# Nanobody swaps against an ArnR1-like winged helix-turn-helix protein

The starting design is a nanobody (VHH) modelled against helices and an adjoining loop of an ArnR1-like winged helix-turn-helix domain-containing protein from Nitrososphaeria. All structures and binding effects here are computed, not measured.

Target sequence: MAKVQNPDDNEATIPKIEDKILEILFTLSNQQTPLTSDDELRAFLTESTGSSNFDIALENLIVGGFVSRIGNDEYKITMNGIDEHSKRNNEGMLF

Starting design: EVKLVESGGGLVQPGGSLRLSCAASGSNIINPFMGWYRQTPGKQRDLVADIALTMRTWYGDSVKGRFTISRDNTKNTVYLQMNSLKPEDTAVYYCYGITLSARKYWGQGTQVTVSS

Backbone model:
Amino acid sequence: MAKVQNPDDNEATIPKIEDKILEILFTLSNQQTPLTSDDELRAFLTESTGSSNFDIALENLIVGGFVSRIGNDEYKITMNGIDEHSKRNNEGMLF
Amino acid sequence: EVKLVESGGGLVQPGGSLRLSCAASGSNIINPFMGWYRQTPGKQRDLVADIALTMRTWYGDSVKGRFTISRDNTKNTVYLQMNSLKPEDTAVYYCYGITLSARKYWGQGTQVTVSS
Repeated sequence: MAKVQNPDDNEATIPKIEDKILEILFTLSNQQTPLTSDDELRAFLTESTGSSNFDIALENLIVGGFVSRIGNDEYKITMNGIDEHSKRNNEGMLF
Repeated sequence: EVKLVESGGGLVQPGGSLRLSCAASGSNIINPFMGWYRQTPGKQRDLVADIALTMRTWYGDSVKGRFTISRDNTKNTVYLQMNSLKPEDTAVYYCYGITLSARKYWGQGTQVTVSS
């Protein structure tokens, strides 16, 4: 019995990308600039993020009702997304 | 114009500790994320740690539990406390910041060497 350790050490995982997208959109909503583009979201992620992992993470947040797509390729956090961001931050503050 | 200045690198024995600092000098730019990458010769930069304006943190797997990132938003400064240092932590450590428009700024780097 061996634990499989981090086969994608140089790629961000989907849950990590989701957390970062929520953090970005939460920060933008607090700065009264609630919309951001797909290109800008990708640029916030400094790690090598596979295109499909980013697409999956963003779609998960949209399907979950945490992020809204506005117009062509602009995004903002929803009220449910703000609640989810707070929930995930509380869970991430474990020792 | 914003300049990032790293400090606190140096030579330390295995098991030792170092504290890196990175101060942004210049205009009042909001940085949703600040953090540290490191690079060994011939390799790509690896994430060491990120910290959000909200103080949420992310760590690379190899440093989790040994390194602690923090930030002082009033001084626009980020810190990296590195404990239990190992020879594989030897690298140039680069500070970075990201603006609200996703523009990245990189420091010039500070050398950390862990050797007997």

Numbering is sequential along each chain and follows no antibody scheme. The binder's CDR2 faces a charged stretch of target helix, including Asp19, Lys20 and Glu23. CDR1 rests against the target's Ile24, Thr27 and Phe44, while CDR3 and the framework cover Ala43 to Glu47. Each mutant is built on and compared with the parent, the best design so far.

## Mutant 1

CDR2 takes lysine in place of Thr54, which hydrogen-bonds to the target's Glu23 and touches Phe26. The mutant ranks lower and yields no reliable complex. A long, charged side chain may fit this site less well than a short hydroxyl-bearing one.

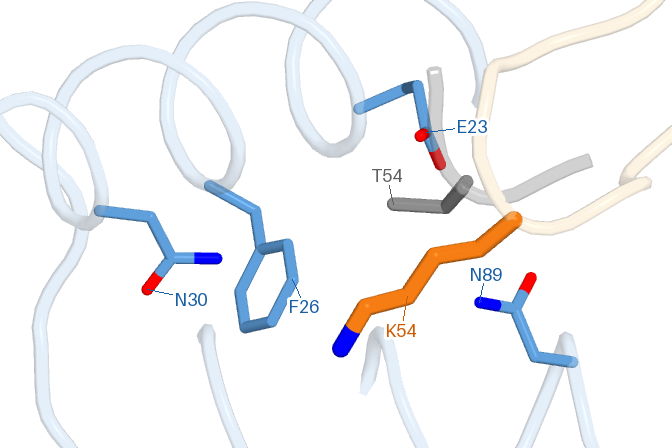
Lysine in place of Thr54 near target Glu23 and Phe26, with the old side chain gray, the new one orange and target residues blue. In every panel, a dashed line is a polar contact in that particular model; the text counts only contacts that most of the models share.

## Mutant 2

The swaps are serine in place of Phe33 (CDR1) and leucine in place of Arg56 (CDR2). Phe33 lies against the target's Glu23, Ile24 and Phe44, while Arg56 forms a salt bridge with Asp19 and a hydrogen bond with Asn89.

The pair underperforms badly in silico, with no dependable pose. Losing the ring, the charge or both could be responsible.

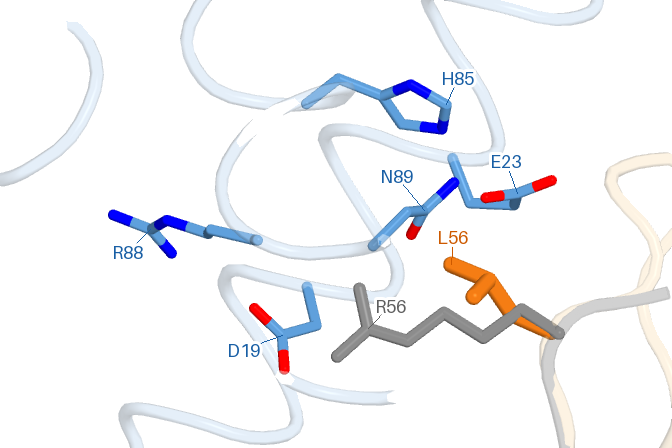
Leucine in place of Arg56, overlaid on the earlier pose, with target Asp19 and Asn89.

## Mutant 3

CDR1 takes threonine in place of Ile30, which grazes the target's Gln31, and isoleucine in place of Pro32, which touches Thr27. CDR2 takes lysine in place of Arg56, the partner of Asp19 and Asn89.

This mutant ranks far higher and becomes the parent. Thr30 makes no lasting contact, but Ile32 reaches the target's Ile24, Thr27 and Phe44. Lys56 keeps the Asp19 salt bridge and hydrogen-bonds to the Arg88 backbone. Fuller hydrophobic packing may help, though no swap can be credited alone.

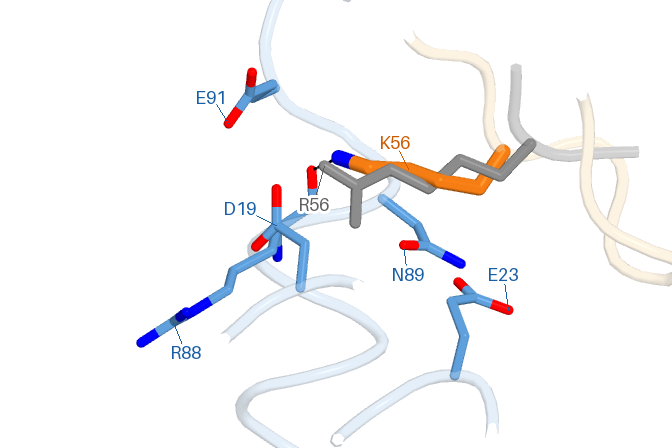
Lysine in place of Arg56, with target Asp19, Arg88 and Asn89.

## Mutant 4

This mutant has phenylalanine in place of Ala52 and alanine in place of Thr57 in CDR2, plus serine in place of Thr99 in CDR3. Ala52 touches the target's Glu23, Thr57 has no regular partner, and Thr99 brushes Phe44.

The trio is predicted to be very damaging. No trustworthy pose emerges, so contacts cannot assign the blame.

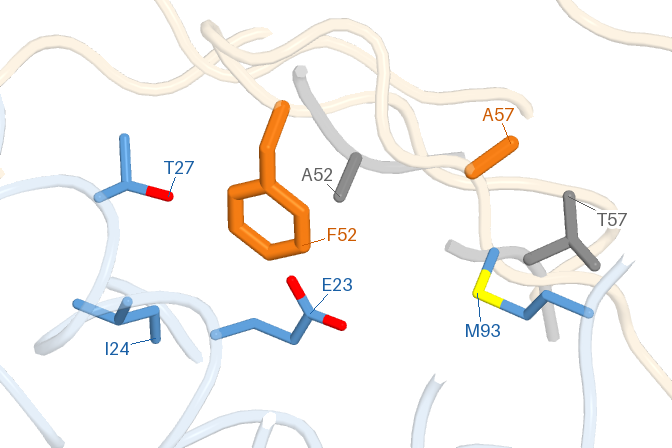
Phenylalanine in place of Ala52 and alanine in place of Thr57, with target Glu23, Ile24 and Thr27.

## Mutant 5

The only swap is phenylalanine in place of Ala52, beside the target's Glu23. It ranks far lower, again without a settled pose. The ring alone is enough to upset this parent, perhaps because the surrounding residues cannot accommodate it.

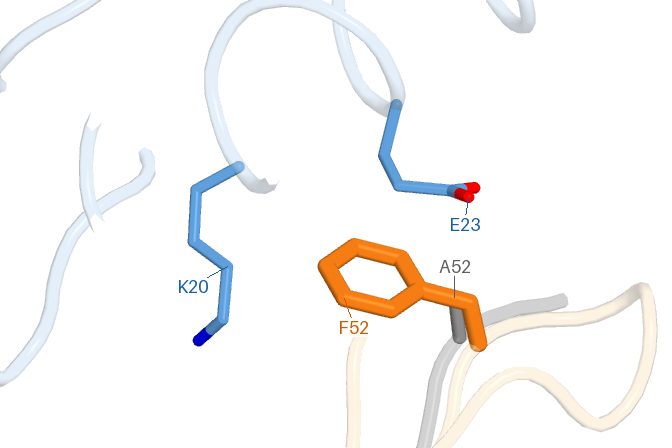
Phenylalanine in place of Ala52, overlaid on the earlier pose, with target Lys20 and Glu23.

## Mutant 6

Phenylalanine in place of Ala52 now comes with serine in place of Thr99, which skims the target's Phe44. In silico, the mutant greatly underperforms. Its placement is uncertain, and Ser99 evidently does not offset the ring.

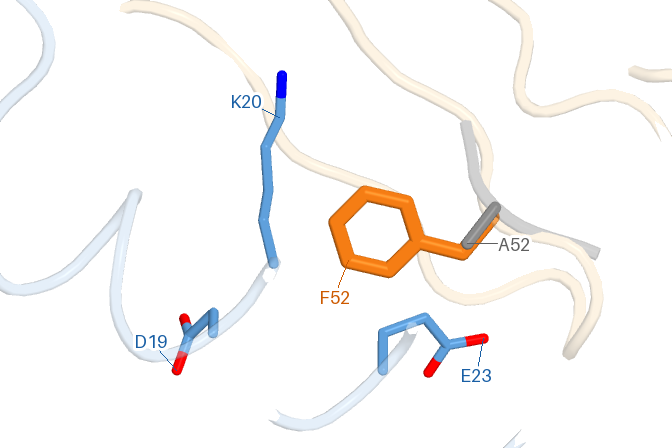
Phenylalanine in place of Ala52, with target Asp19, Lys20 and Glu23.

## Mutant 7

CDR1 takes leucine in place of Asn31, which has no persistent target contact. The swap is predicted to be advantageous and is carried forward. Leu31 has no steady partner either, so contacts do not explain the gain.

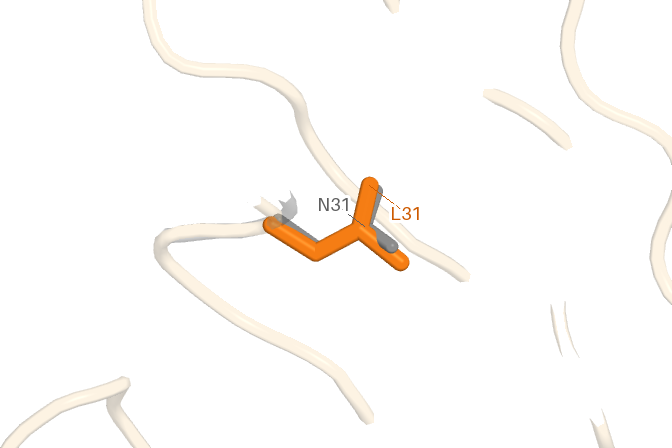
Leucine in place of Asn31, with no target residue close enough to draw.

## Mutant 8

CDR2 takes serine in place of Asp50, which forms a salt bridge with the target's Lys20 but also sits near the like-charged Glu47.

The mutant falls far below the parent in the ranking. Ser50 hardly reaches Lys20, and the binder's Leu47, Ala52 and Lys56 each lose a contact. The salt bridge seems to outweigh any repulsion from Glu47.

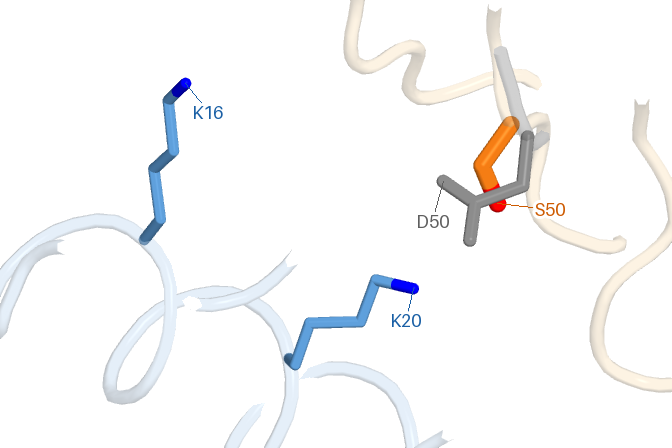
Serine in place of Asp50, with target Lys16 and Lys20.

## Mutant 9

The swap is serine in place of Phe33, whose ring in this parent meets the target's Lys20, Glu23 and Ile24. It is predicted to be severely damaging. Ser33 holds no contact and the binder shifts, suggesting that the ring helps seat it on the helix.

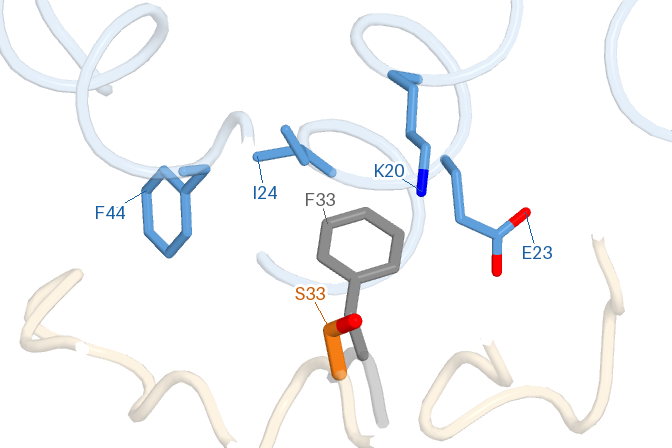
Serine in place of Phe33, with target Lys20, Glu23, Ile24 and Phe44.

## Mutant 10

The binder takes asparagine in place of Ile32 and tyrosine in place of Trp58 (CDR2). Ile32 covers the target's Ile24, Thr27 and Phe44, while Trp58 spans Lys16, Asp19, Lys20 and Glu23.

Together they rank much lower, and no credible pose is found. Both swaps reduce nonpolar surface, so either could be at fault.

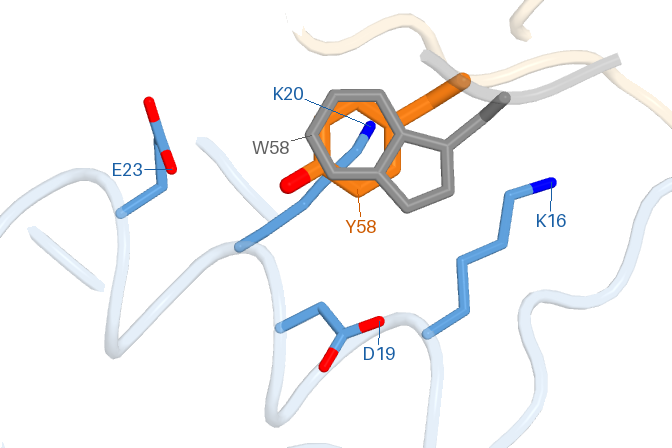
Tyrosine in place of Trp58, with target Lys16, Asp19, Lys20 and Glu23.

## Mutant 11

CDR2 takes glutamate in place of Asp50, the partner of the target's Lys20, and phenylalanine in place of Ala52, which touches Glu23.

The pair outperforms the parent in silico and is kept. The longer Glu50 forms salt bridges with both Lys16 and Lys20. Phe52 lies across Asp19, Lys20 and Glu23, while the binder's Trp58 gives up the last two, and its Leu53 backbone gains a hydrogen bond to Glu23.

The ring that hurt in mutant 5 thus appears to depend on context. Glu50 may enable the rearrangement, but it is never tested alone, and Leu31 is also new since then.

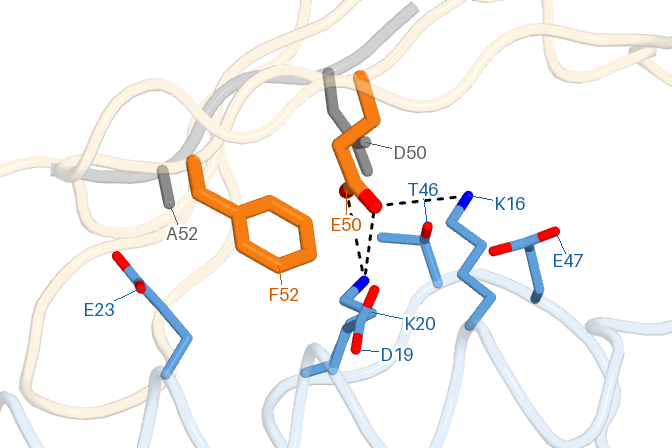
Glutamate in place of Asp50 and phenylalanine in place of Ala52, with target Lys16, Asp19, Lys20 and Glu23.

## Mutant 12

The swaps are methionine in place of Ile32 and arginine in place of Lys56. Ile32 now touches the target's Glu23, Ile24, Thr27 and Phe44, and Lys56 engages Asp19, Arg88 and Asn89.

The mutant ranks far lower and lacks a reliable pose. Hydrophobicity and charge are preserved, so shape may matter at one or both sites.

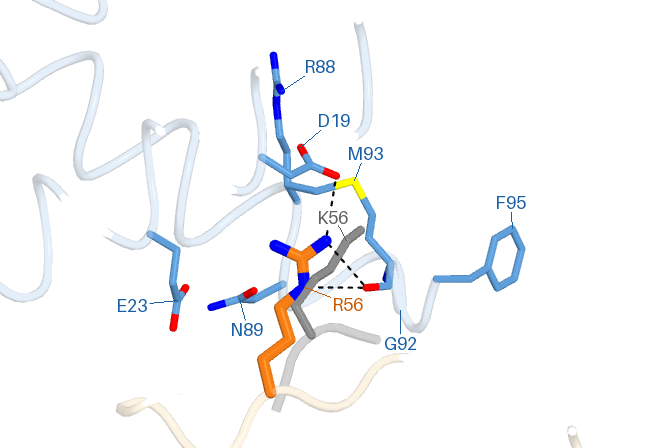
Arginine in place of Lys56, with target Asp19, Arg88 and Asn89.

## Mutant 13

This mutant has methionine in place of Phe33, lysine in place of Thr54 and phenylalanine in place of Tyr96 (CDR3). Phe33 contacts the target's Lys20, Glu23, Ile24 and Phe44, Thr54 hydrogen-bonds to Glu23 and Asn89, and Tyr96 touches Thr46.

It underperforms heavily in silico, with no convincing complex. Lys54 is a suspect after mutant 1, but the effects cannot be separated.

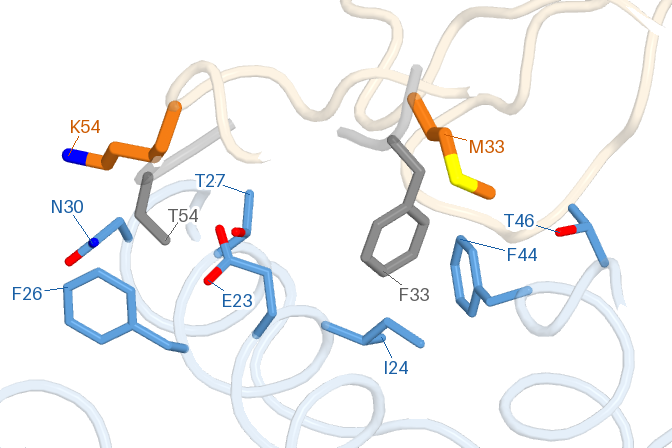
Lysine in place of Thr54 and methionine in place of Phe33, with target Glu23, Ile24, Phe26 and Phe44.

## Mutant 14

The swap is arginine in place of Phe33, the ring amid the target's Lys20, Glu23, Ile24 and Phe44. The prediction is that it is highly damaging.

Arg33 hydrogen-bonds to Thr46 and the Phe44 backbone and pairs with Glu47, but sits near the positive Lys20. The pose shifts, and the binder's Glu50 loses its bridge to Lys16. New polar bonds apparently cannot replace the ring's packing.

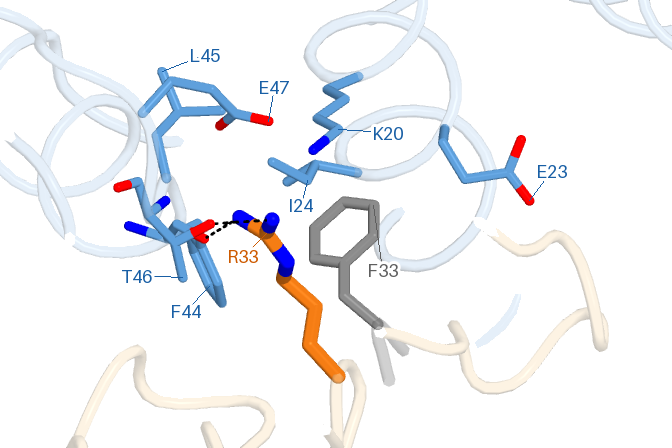
Arginine in place of Phe33, with target Lys20, Phe44, Thr46 and Glu47.

## Mutant 15

The binder takes isoleucine in place of Lys56, the salt-bridge partner of the target's Asp19, and tyrosine in place of Leu100 (CDR3), which touches Thr27.

The result ranks far lower. Ile56 only grazes Glu23, His85 and Asn89, Tyr100 meets Gln31, and the binder's Thr54 loses its bond to Asn89. The missing salt bridge is a plausible cause, although Tyr100 may contribute.

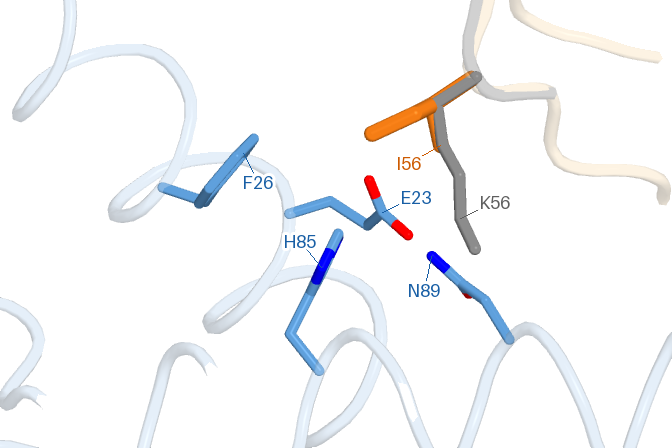
Isoleucine in place of Lys56, with the old binder overlaid on the new pose, near target Glu23, His85 and Asn89.

## Mutant 16

Methionine in place of Ile32 and arginine in place of Lys56, whose contacts are as described for mutant 12, are joined by alanine in place of Phe52. That ring covers the target's Asp19, Lys20 and Glu23.

The set is predicted to be very damaging and gives no dependable pose. Restoring Ala52 does not rescue the other two swaps.

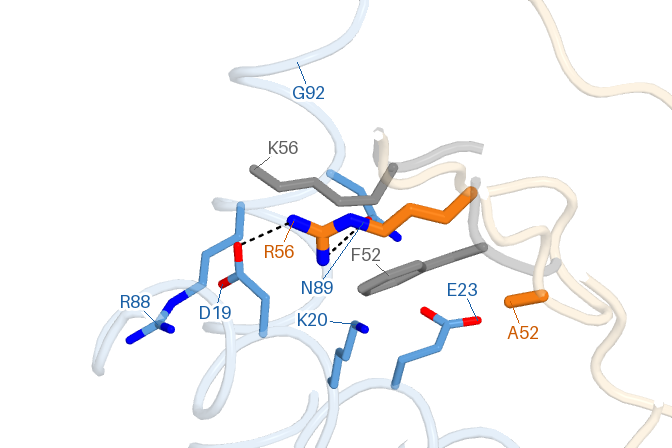
Arginine in place of Lys56 and alanine in place of Phe52, with target Asp19, Lys20, Glu23 and Asn89.

## The final design

Mutant 11 is the best overall, ranking far above the start with a confidently predicted interface. It carries Thr30, Leu31, Ile32, Glu50, Phe52 and Lys56.

Final sequence: EVKLVESGGGLVQPGGSLRLSCAASGSNITLIFMGWYRQTPGKQRDLVAEIFLTMKTWYGDSVKGRFTISRDNTKNTVYLQMNSLKPEDTAVYYCYGITLSARKYWGQGTQVTVSS

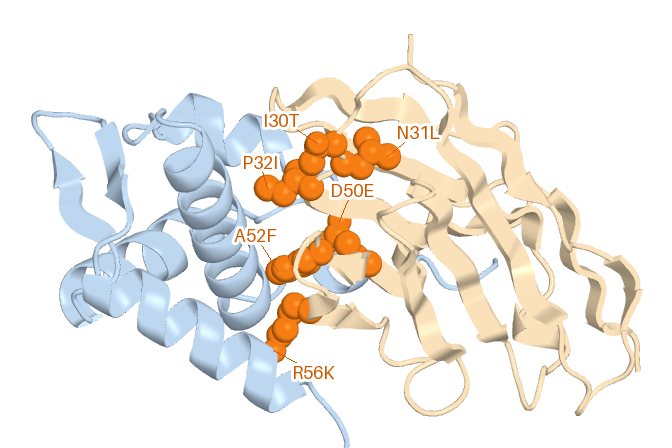
The final complex, with the target pale blue, the binder pale orange and side chains that differ from the start as orange spheres.

## What the target wants

The predictions favor nonpolar cover for the target's Ile24, Thr27 and Phe44, supplied by the binder's branched Ile32 and aromatic Phe33. Along the charged helix, they favor an acid at binder position 50 facing Lys16 and Lys20, and lysine at 56 facing Asp19. Thr54 offers a small hydrogen-bonding side chain to Glu23, and Trp58 a broad ring over the helix. Phe52 is favored only in the design that also has Glu50 and Leu31. The binder's Tyr37, Ile98 and Lys104 hold the region around Thr46 but are untested.

The predictions argue against serine or arginine at binder position 33, serine at 50 and lysine at 54. Nonpolar residues at 56 also look unfavorable, though they appear only alongside other swaps.